# Antibody Fv variants against a Chloroflexota rubrerythrin domain protein

The target was a rubrerythrin diiron-binding domain-containing protein from a Chloroflexota bacterium.

Target sequence: MTVQTSHHYRSSGGIQSPIDDQLYDLLQALTSKCEAIEAYAKYEEDADGDAKQLFQELARDDTRHAERLLEQLRNRLNR

Starting Fv, numbered sequentially along each chain: VH: QVQLVQSGAEVKKPGASVKVSCKAFGYGFLTASIHWVRQAPGQGLEWVGWIAPLIGHTNYAQKFQGRVTMTRDTSISTAYMELSRLRSDDTAVYYCAREDPELYAFDIWGQGTMVTVSS VL: DIQMTQSPSSVSASVGDRVTIACRASESIDDKLNWYQQRPGKAPQLLIYAASNLASGVPSRFSGSGSGTDFTLTINSLQPEDFATYYCQQNDGYTDTFGGGTKLEIK

This is the structural model for those sequences.
Amino acid sequence: MTVQTSHHYRSSGGIQSPIDDQLYDLLQALTSKCEAIEAYAKYEEDADGDAKQLFQELARDDTRHAERLLEQLRNRLNR
Amino acid sequence: QVQLVQSGAEVKKPGASVKVSCKAFGYGFLTASIHWVRQAPGQGLEWVGWIAPLIGHTNYAQKFQGRVTMTRDTSISTAYMELSRLRSDDTAVYYCAREDPELYAFDIWGQGTMVTVSS
Amino acid sequence: DIQMTQSPSSVSASVGDRVTIACRASESIDDKLNWYQQRPGKAPQLLIYAASNLASGVPSRFSGSGSGTDFTLTINSLQPEDFATYYCQQNDGYTDTFGGGTKLEIK
């Protein structure tokens, strides 16, 4: 995945992205947060004690980040 | 308008289960966690747990572990709370509430669902 | 788990009075403290978040203060619509705990 700034489309493997850089960045950030949340859910099932609690906290923090990122995407698409 | 609309009152016998629904209107259902809070008659507020509709993750108060299940159906913007093995002290109004992820506070509440558990 | 203690459990006051309600956490929660108002027969409504910030649409006669373990809600110049029960709530990012509530009654 590649990320560029300004109003130019992102490029990946020689293909120009059809969306502007800010929208692309929000999509990539949201995807990364969702992947992390799923990983932490698995890690907390493997863990106990303080480590389990830490993974739960990390997942909840990233869930709130994902919620906020999604709201930013909705606002940008609705203008 | 932004609002949460809950299912109607329920009367149950001890040992049964109840499933309360909470339908979201006027905002992106996936953009905020839904919390469940109950209030026994004449008593204070007691947190039950939350679900994040985006991924379906949950966390429950320890008192309810093993008896509560929170789910959601993203296609109809609805969250659910199911409480099993009901007993008389589960009699309460059950609220759903949206947690604003920037405020860390419950900014929109459903109207509440009365669940009565009696013989 | 964090315990939240509210005091007093009830208070009687007249329109125009200044009322202060206290909330204490069993351990430091920084500023992660919210206040809710519940009118009889209604769902709670958010008044204050992060100890001192007024929620949208809340009149300026409401204010919150405190950090760490000791928090207060103050209502200046009490109005008829302010007769309700007030709850503090701790949100540490993972679990939530409500105080026992303070019922504000007309004198």
């Amino acid at each position: 995945m590649t990320v560029q700034t300004s109003h130019h489309y992102r490029s990946s493997g020689g293909i120009q992205s059809p969306i502007d850089d800010q929208l692309y960045d929000l999509l990539q950030a949201l995807t990364s947060k969702c992947e992390a949340i799923e990983a932490y859910a698995k890690y907390e099932e493997d863990a106990d004690g303080d480590a389990k609690q830490l993974f739960q906290e990390l997942a909840r923090d990233d869930t709130r980040h994902a919620e906020r990122l999604l709201e930013q995407l909705r606002n940008r698409l609705n203008r | 308008q932004v609002q949460l609309v809950q299912s109607g009152a329920e009367v149950k016998k001890p040992g049964a289960s109840v499933k309360v629904s909470c339908k979201a209107f006027g905002y992106g259902f996936l953009t905020a966690s839904i919390h469940w809070v109950r209030q026994a008659p004449g008593q204070g507020l007691e947190w039950v747990g939350w679900i994040a509709p985006l991924i379906g993750h949950t966390n429950y108060a320890q008192k309810f572990q093993g008896r509560v299940t929170m789910t959601r159906d993203t296609s109809i913007s609805t969250a659910y709370m199911e409480l099993s093995r009901l007993r008389s002290d589960d009699t309460a109004v059950y609220y759903c509430a949206r947690e604003d992820p920037e405020l860390y506070a419950f900014d929109i509440w459903g109207q509440g669902t009365m669940v009565t558990v009696s013989s | 788990d964090i315990q939240m203690t509210q005091s007093p459990s009830s208070v009687s006051a007249s329109v125009g009075d200044r009322v202060t309600i206290a909330c204490r956490a069993s351990e430091s929660i920084d500023d992660k403290l919210n206040w809710y108002q519940q009118r009889p027969g209604k769902a709670p409504q958010l008044l204050i978040y992060a100890a001192s910030n007024l929620a949208s649409g809340v009149p300026s006669r409401f204010s919150g203060s405190g950090s760490g373990t000791d928090f207060t809600l103050t209502i200046n110049s009490l109005q008829p619509e302010d007769f309700a029960t007030y709850y503090c709530q701790q949100n540490d990012g993972y679990t939530d705990t409500f105080g026992g509530g303070t019922k504000l009654e007309i004198k």

Every structure and binding outcome here came from computation, and none was measured.

## VH CDR1 and the CDR3 loops

VH T31V/E99W likely disfavored complex formation by a large margin. In the starting baseline, VH T31 lay against target L70 and E71, while VH E99 formed salt bridges with target R60 and R64. The mutant could not be placed reliably on the target. Losing an acid between two arginines was a plausible cause, but the edits were not separated.

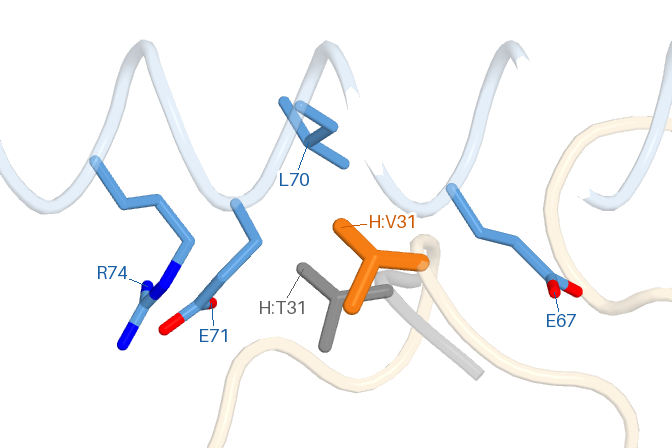
VH T31V laid onto the baseline pose near target E67, L70, E71 and R74, with the old side chain gray, the new one orange and target residues blue. Throughout, dashed lines are the polar contacts of just the one model drawn; some don't hold up in repeat predictions, and the text doesn't count them.

The predicted consequence of VH P101G was preserved binding. The proline had rested against target R64, E67 and R68, whereas glycine only grazed R64. VH S33 lost its backbone hydrogen bond to target E67, but VL Y94 shifted toward target E57 and D61, perhaps compensating. The baseline stayed.

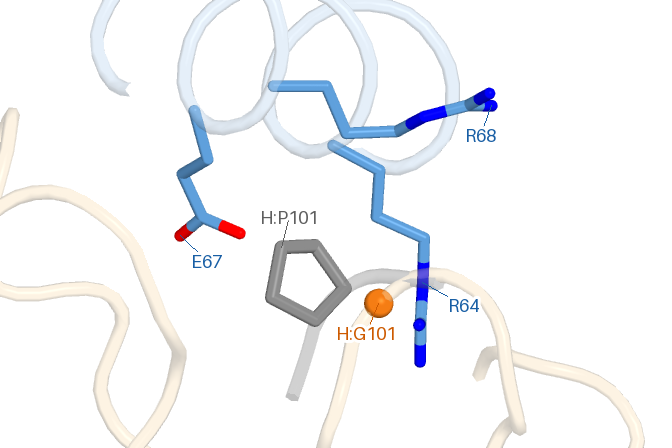
VH P101G with target R64, E67 and R68.

The VL Y94P mutant was predicted to bind far more tightly than the baseline, and replaced it. Tyrosine had hydrogen-bonded to target Q56 and lain against Q56 and R60. Proline met Q56 and E57, with a backbone hydrogen bond to R60. VL G93 lost its bond to target R64, but VH W50 reached target T63, and VH H57 gained contact with target A41 and a hydrogen bond to E44. The compact, rigid ring may have let the whole Fv seat better.

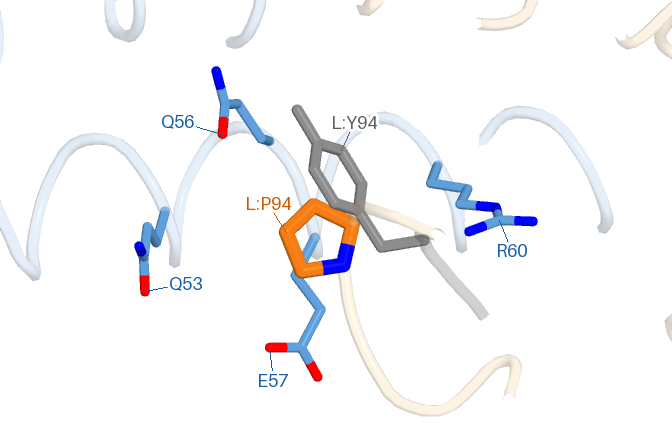
VL Y94P with target Q53, Q56, E57 and R60.

With VH G28Q, the binder likely ranked alongside the baseline, so glycine stayed. Glutamine leaned on target R74, which glycine had hardly reached, but this contact apparently added little.

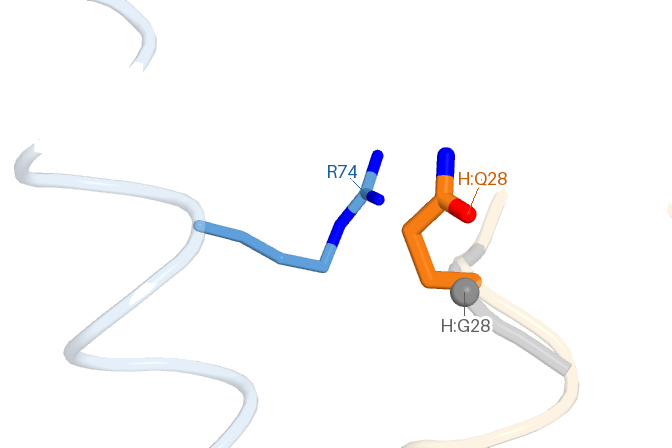
VH G28Q beside target R74.

VH T31E was neutral for predicted binding and was not kept. Glutamate retained the packing against target L70 and E71 and added a salt bridge to R74. However, both it and VH E102 sat near the like-charged target E71, and VH E102 lost its bridge to target R68. The gain and the costs may have canceled.

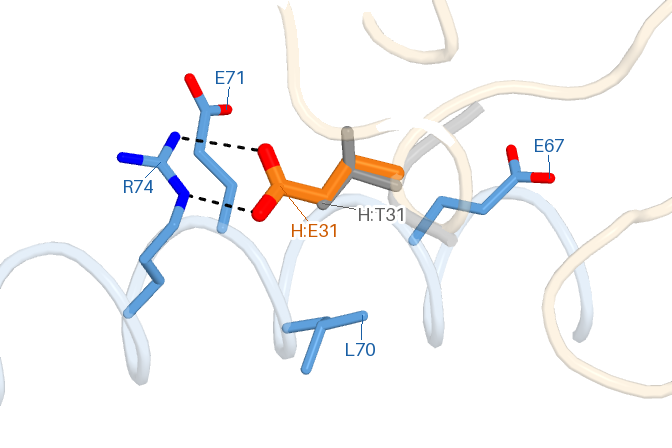
VH T31E with target E67, L70, E71 and R74.

## VH CDR2 and the contacts around target R60, R64 and E67

The VH I55T/Y104E mutant's modelled grip was tighter than before, and it became the baseline. At VH 55, threonine kept isoleucine's contact with target I37 but not C34. At VH 104, glutamate lay along target R64 as tyrosine had, and added a salt bridge to it. VH H57 also reached target A59. Charge pairing offered a reasonable explanation, though neither edit was tried alone.

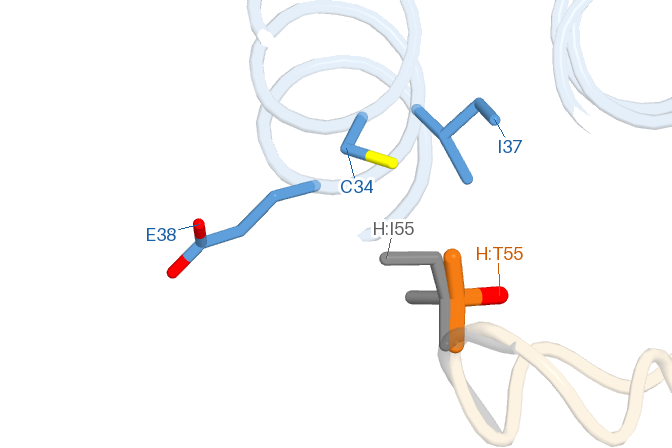
VH I55T with target C34, I37 and E38.

VH S33N/VL T95D likely hindered complex formation severely and was dropped. Serine had hydrogen-bonded to target E67 through both backbone and side chain, and asparagine kept only the backbone bond. VL 95 just brushed target R60 before and after. VH W50 lost target T63, and VH H57 lost target E44 and A59. A small hydroxyl may have helped align the neighboring loop, although a cost from the aspartate could not be excluded.

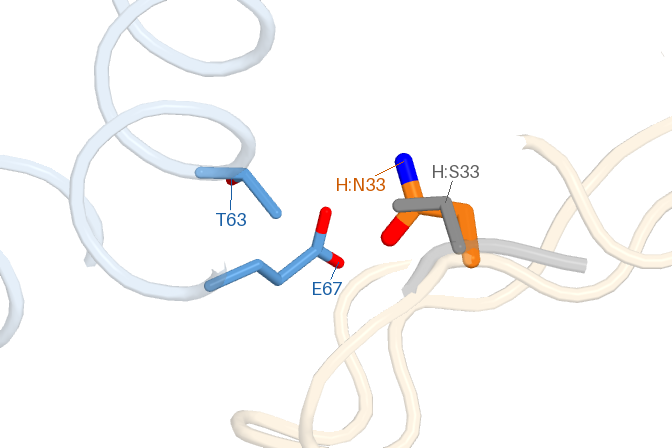
VH S33N with target T63 and E67.

The computed consequence of VH E99Y/VL P94N was greatly weakened binding, so the baseline stood. VH E99 had bridged target R60 and R64, and VL P94 had fitted against target Q56 and E57. Neither replacement held a stable contact. The links from VH H57 to target E44 and from VH E102 to target R68 also disappeared, suggesting a broad disturbance that either edit could have started.

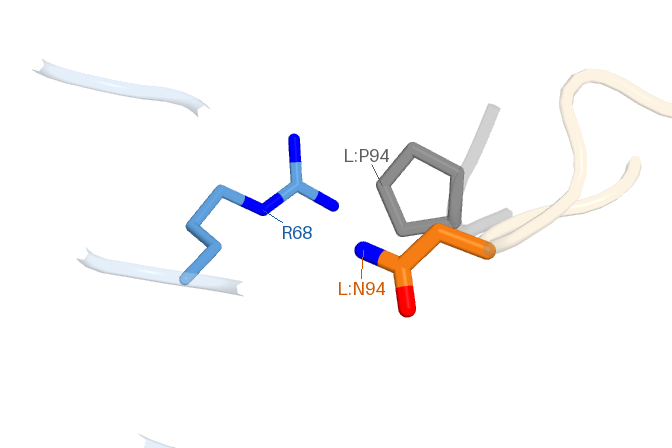
VL P94N with target R68, the old binder laid onto the new pose.

The VH G28K/VL T95E mutant was expected to bind about as tightly as the baseline and was not adopted. Lysine reached target R74 more fully than glycine, but brought two positive charges together. Glutamate lost threonine's faint contact with target R60. Other losses, including the backbone bond from VL G93 to target R60, made no evident difference, and the contacts did not explain why.

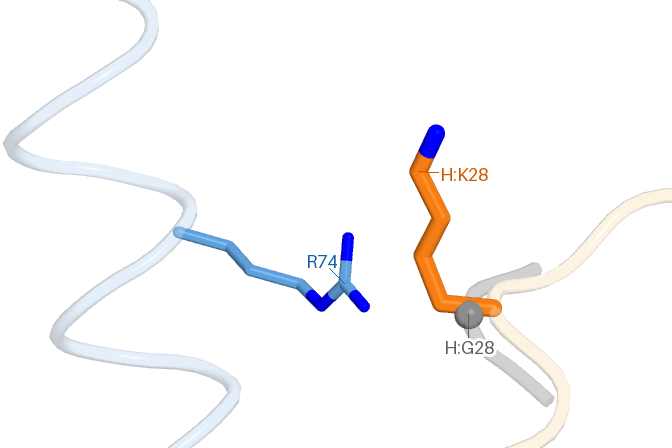
VH G28K beside target R74.

With VH L54Y/E99W, the binder likely ranked far below the baseline, which was retained. VH L54 had nestled against target C34 and A66, and VH E99 had paired with target R60 and R64. No trustworthy pose emerged. Tyrosine might have crowded a spot suited to leucine, while tryptophan could not supply the lost charge.

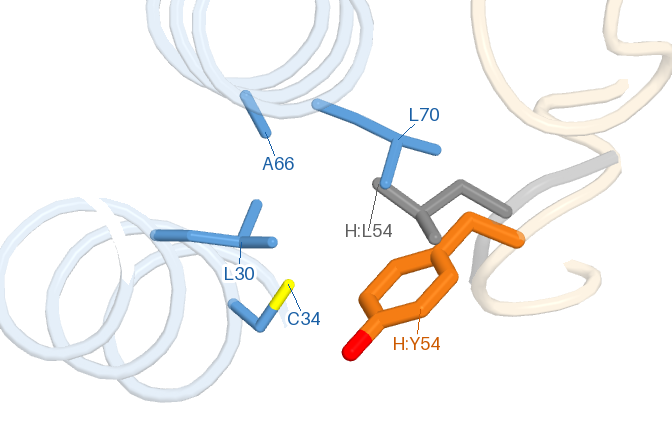
VH L54Y laid onto the baseline pose, with target L30, C34, A66 and L70.

VH H57N/E99Y was strongly unfavorable for predicted binding and was discarded. Histidine had covered target I37, A41 and A59 and hydrogen-bonded to E44. Asparagine offered less surface for that patch, and the acid facing target R60 and R64 was again missing. Without a dependable pose, both explanations remained inferences.

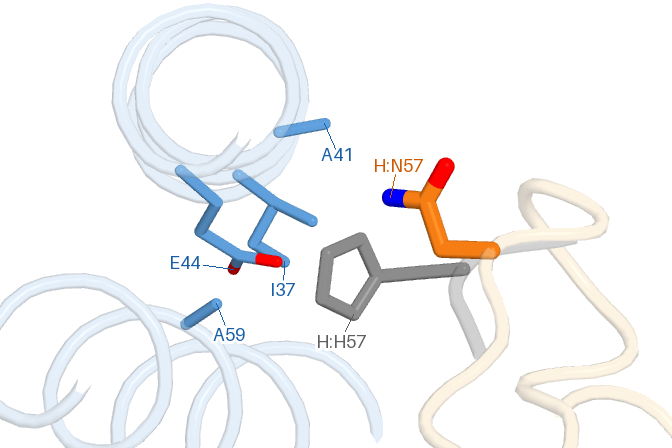
VH H57N laid onto the baseline pose, with target I37, A41, E44 and A59.

The VH E99R/VL G93N mutant's computed grip was far looser than before, and it too was discarded. Its placement was uncertain, but arginine at VH 99 would probably have repelled target R60 and R64, which glutamate had attracted. VL G93 had bonded to target R60 through its backbone, and adding a side chain might have strained that arrangement.

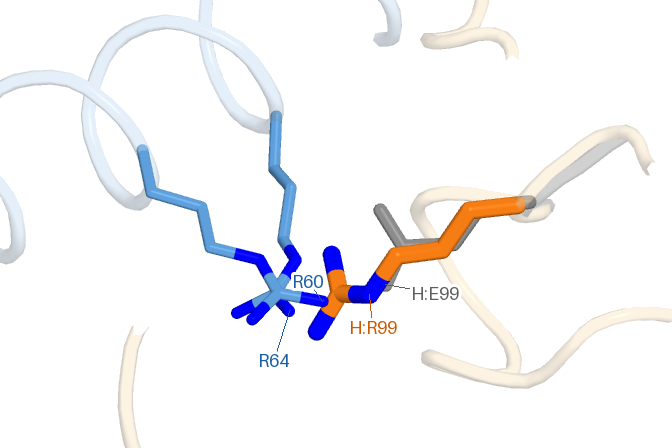
VH E99R laid onto the baseline pose, with target R60 and R64.

## VL CDR3, the rim and the patch around target A41

VL T95A likely left complex formation unaffected, and threonine stayed. Both residues only skimmed target R60, suggesting that the hydroxyl did little at the interface.

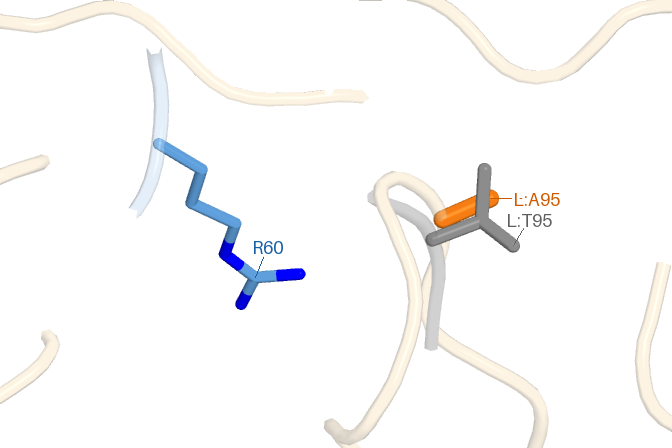
VL T95A beside target R60.

The predicted consequence of VH H57Y/VL D92Y was strengthened binding, and both edits entered the baseline. VH Y57 kept histidine's contacts with target I37, A41 and A59 and its hydrogen bond to E44, while also packing against E44. VL 92 had no persistent target contact as either residue. Fuller coverage by the larger ring at VH 57 was a plausible reason, but an indirect effect of the VL edit remained possible.

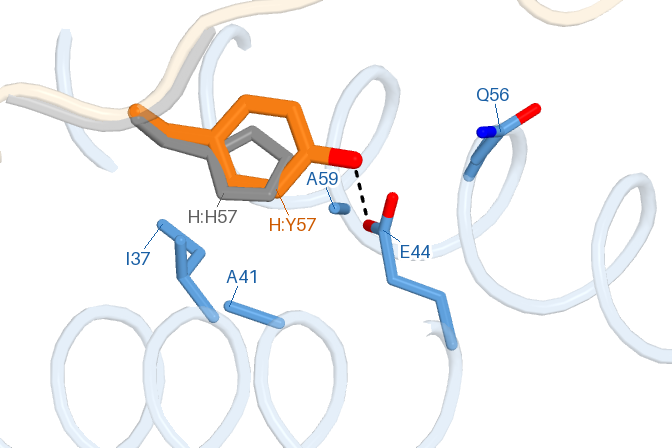
VH H57Y with target I37, A41, E44, Q56 and A59.

The VH G28S mutant was modelled as binding about as tightly as the baseline and was not carried forward. Serine made more contact with target R74 than glycine had, yet, as with glutamine and lysine, no benefit followed.

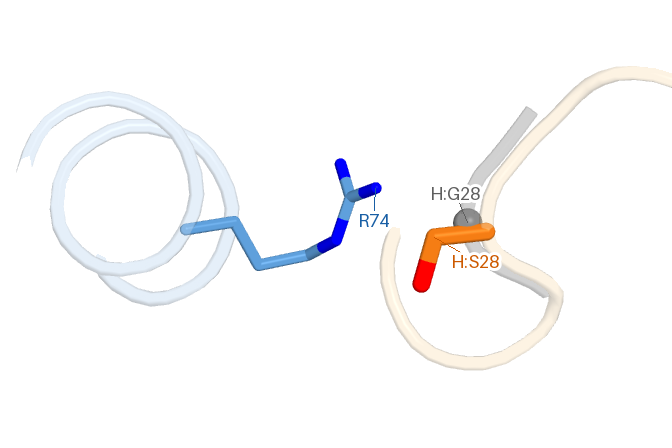
VH G28S beside target R74.

With VH Y57A/P101A, the binder likely fell far below the baseline. VH A57 lost all of tyrosine's contacts with target I37, A41, E44 and A59, while VH A101 kept target R64 and R68 but lost E67. VH L54 and T55 also came away from target C34 and I37, respectively. Because glycine had been tolerated at VH 101, the missing aromatic ring seemed the likelier cause, although that comparison came from an earlier baseline.

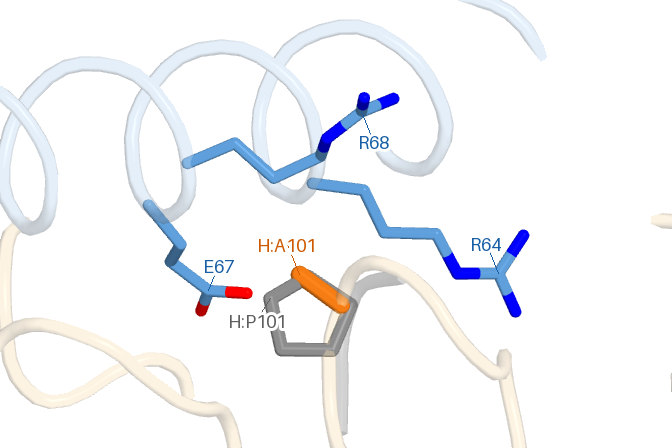
VH P101A with target R64, E67 and R68.

## The whole interface

The best design overall carried VH I55T/H57Y/Y104E and VL D92Y/Y94P. It was predicted to bind far better than the start, with a confidently modelled interface.

Final Fv: VH: QVQLVQSGAEVKKPGASVKVSCKAFGYGFLTASIHWVRQAPGQGLEWVGWIAPLTGYTNYAQKFQGRVTMTRDTSISTAYMELSRLRSDDTAVYYCAREDPELEAFDIWGQGTMVTVSS VL: DIQMTQSPSSVSASVGDRVTIACRASESIDDKLNWYQQRPGKAPQLLIYAASNLASGVPSRFSGSGSGTDFTLTINSLQPEDFATYYCQQNYGPTDTFGGGTKLEIK

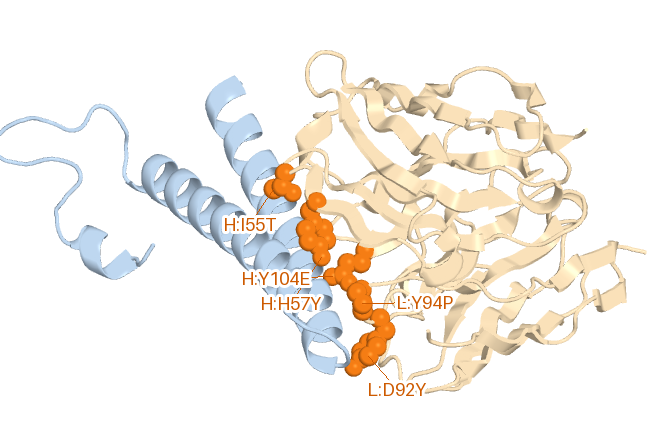
The final complex, with the target pale blue, the binder pale orange and side chains that differ from the start as orange spheres.

The predictions favored acids facing the target's helical stretch of arginines: VH E99 with R60 and R64, VH E104 with R64, VH E102 with R68, and VL D96 with R60. Around these, they favored a small hydroxyl at VH 33 for target E67, proline at VL 94 against target Q53, Q56 and E57, and a hydrogen-bonding aromatic at VH 57 across target I37, A41, E44 and A59. Further packing came from VH W50 on target R60 and T63, VH L54 on target C34 and A66, and VH L30 and T31 on target L70.

The clearest thing to avoid was an aromatic or positive residue at VH 99. Every such mutant was predicted to bind far worse, although each carried a second edit. Mutants that shrank VH 57 or put asparagine at VH 33 also fared badly, with the same caveat. Reaching for target R74 from VH 28 or VH 31 brought no predicted gain, even with a new salt bridge.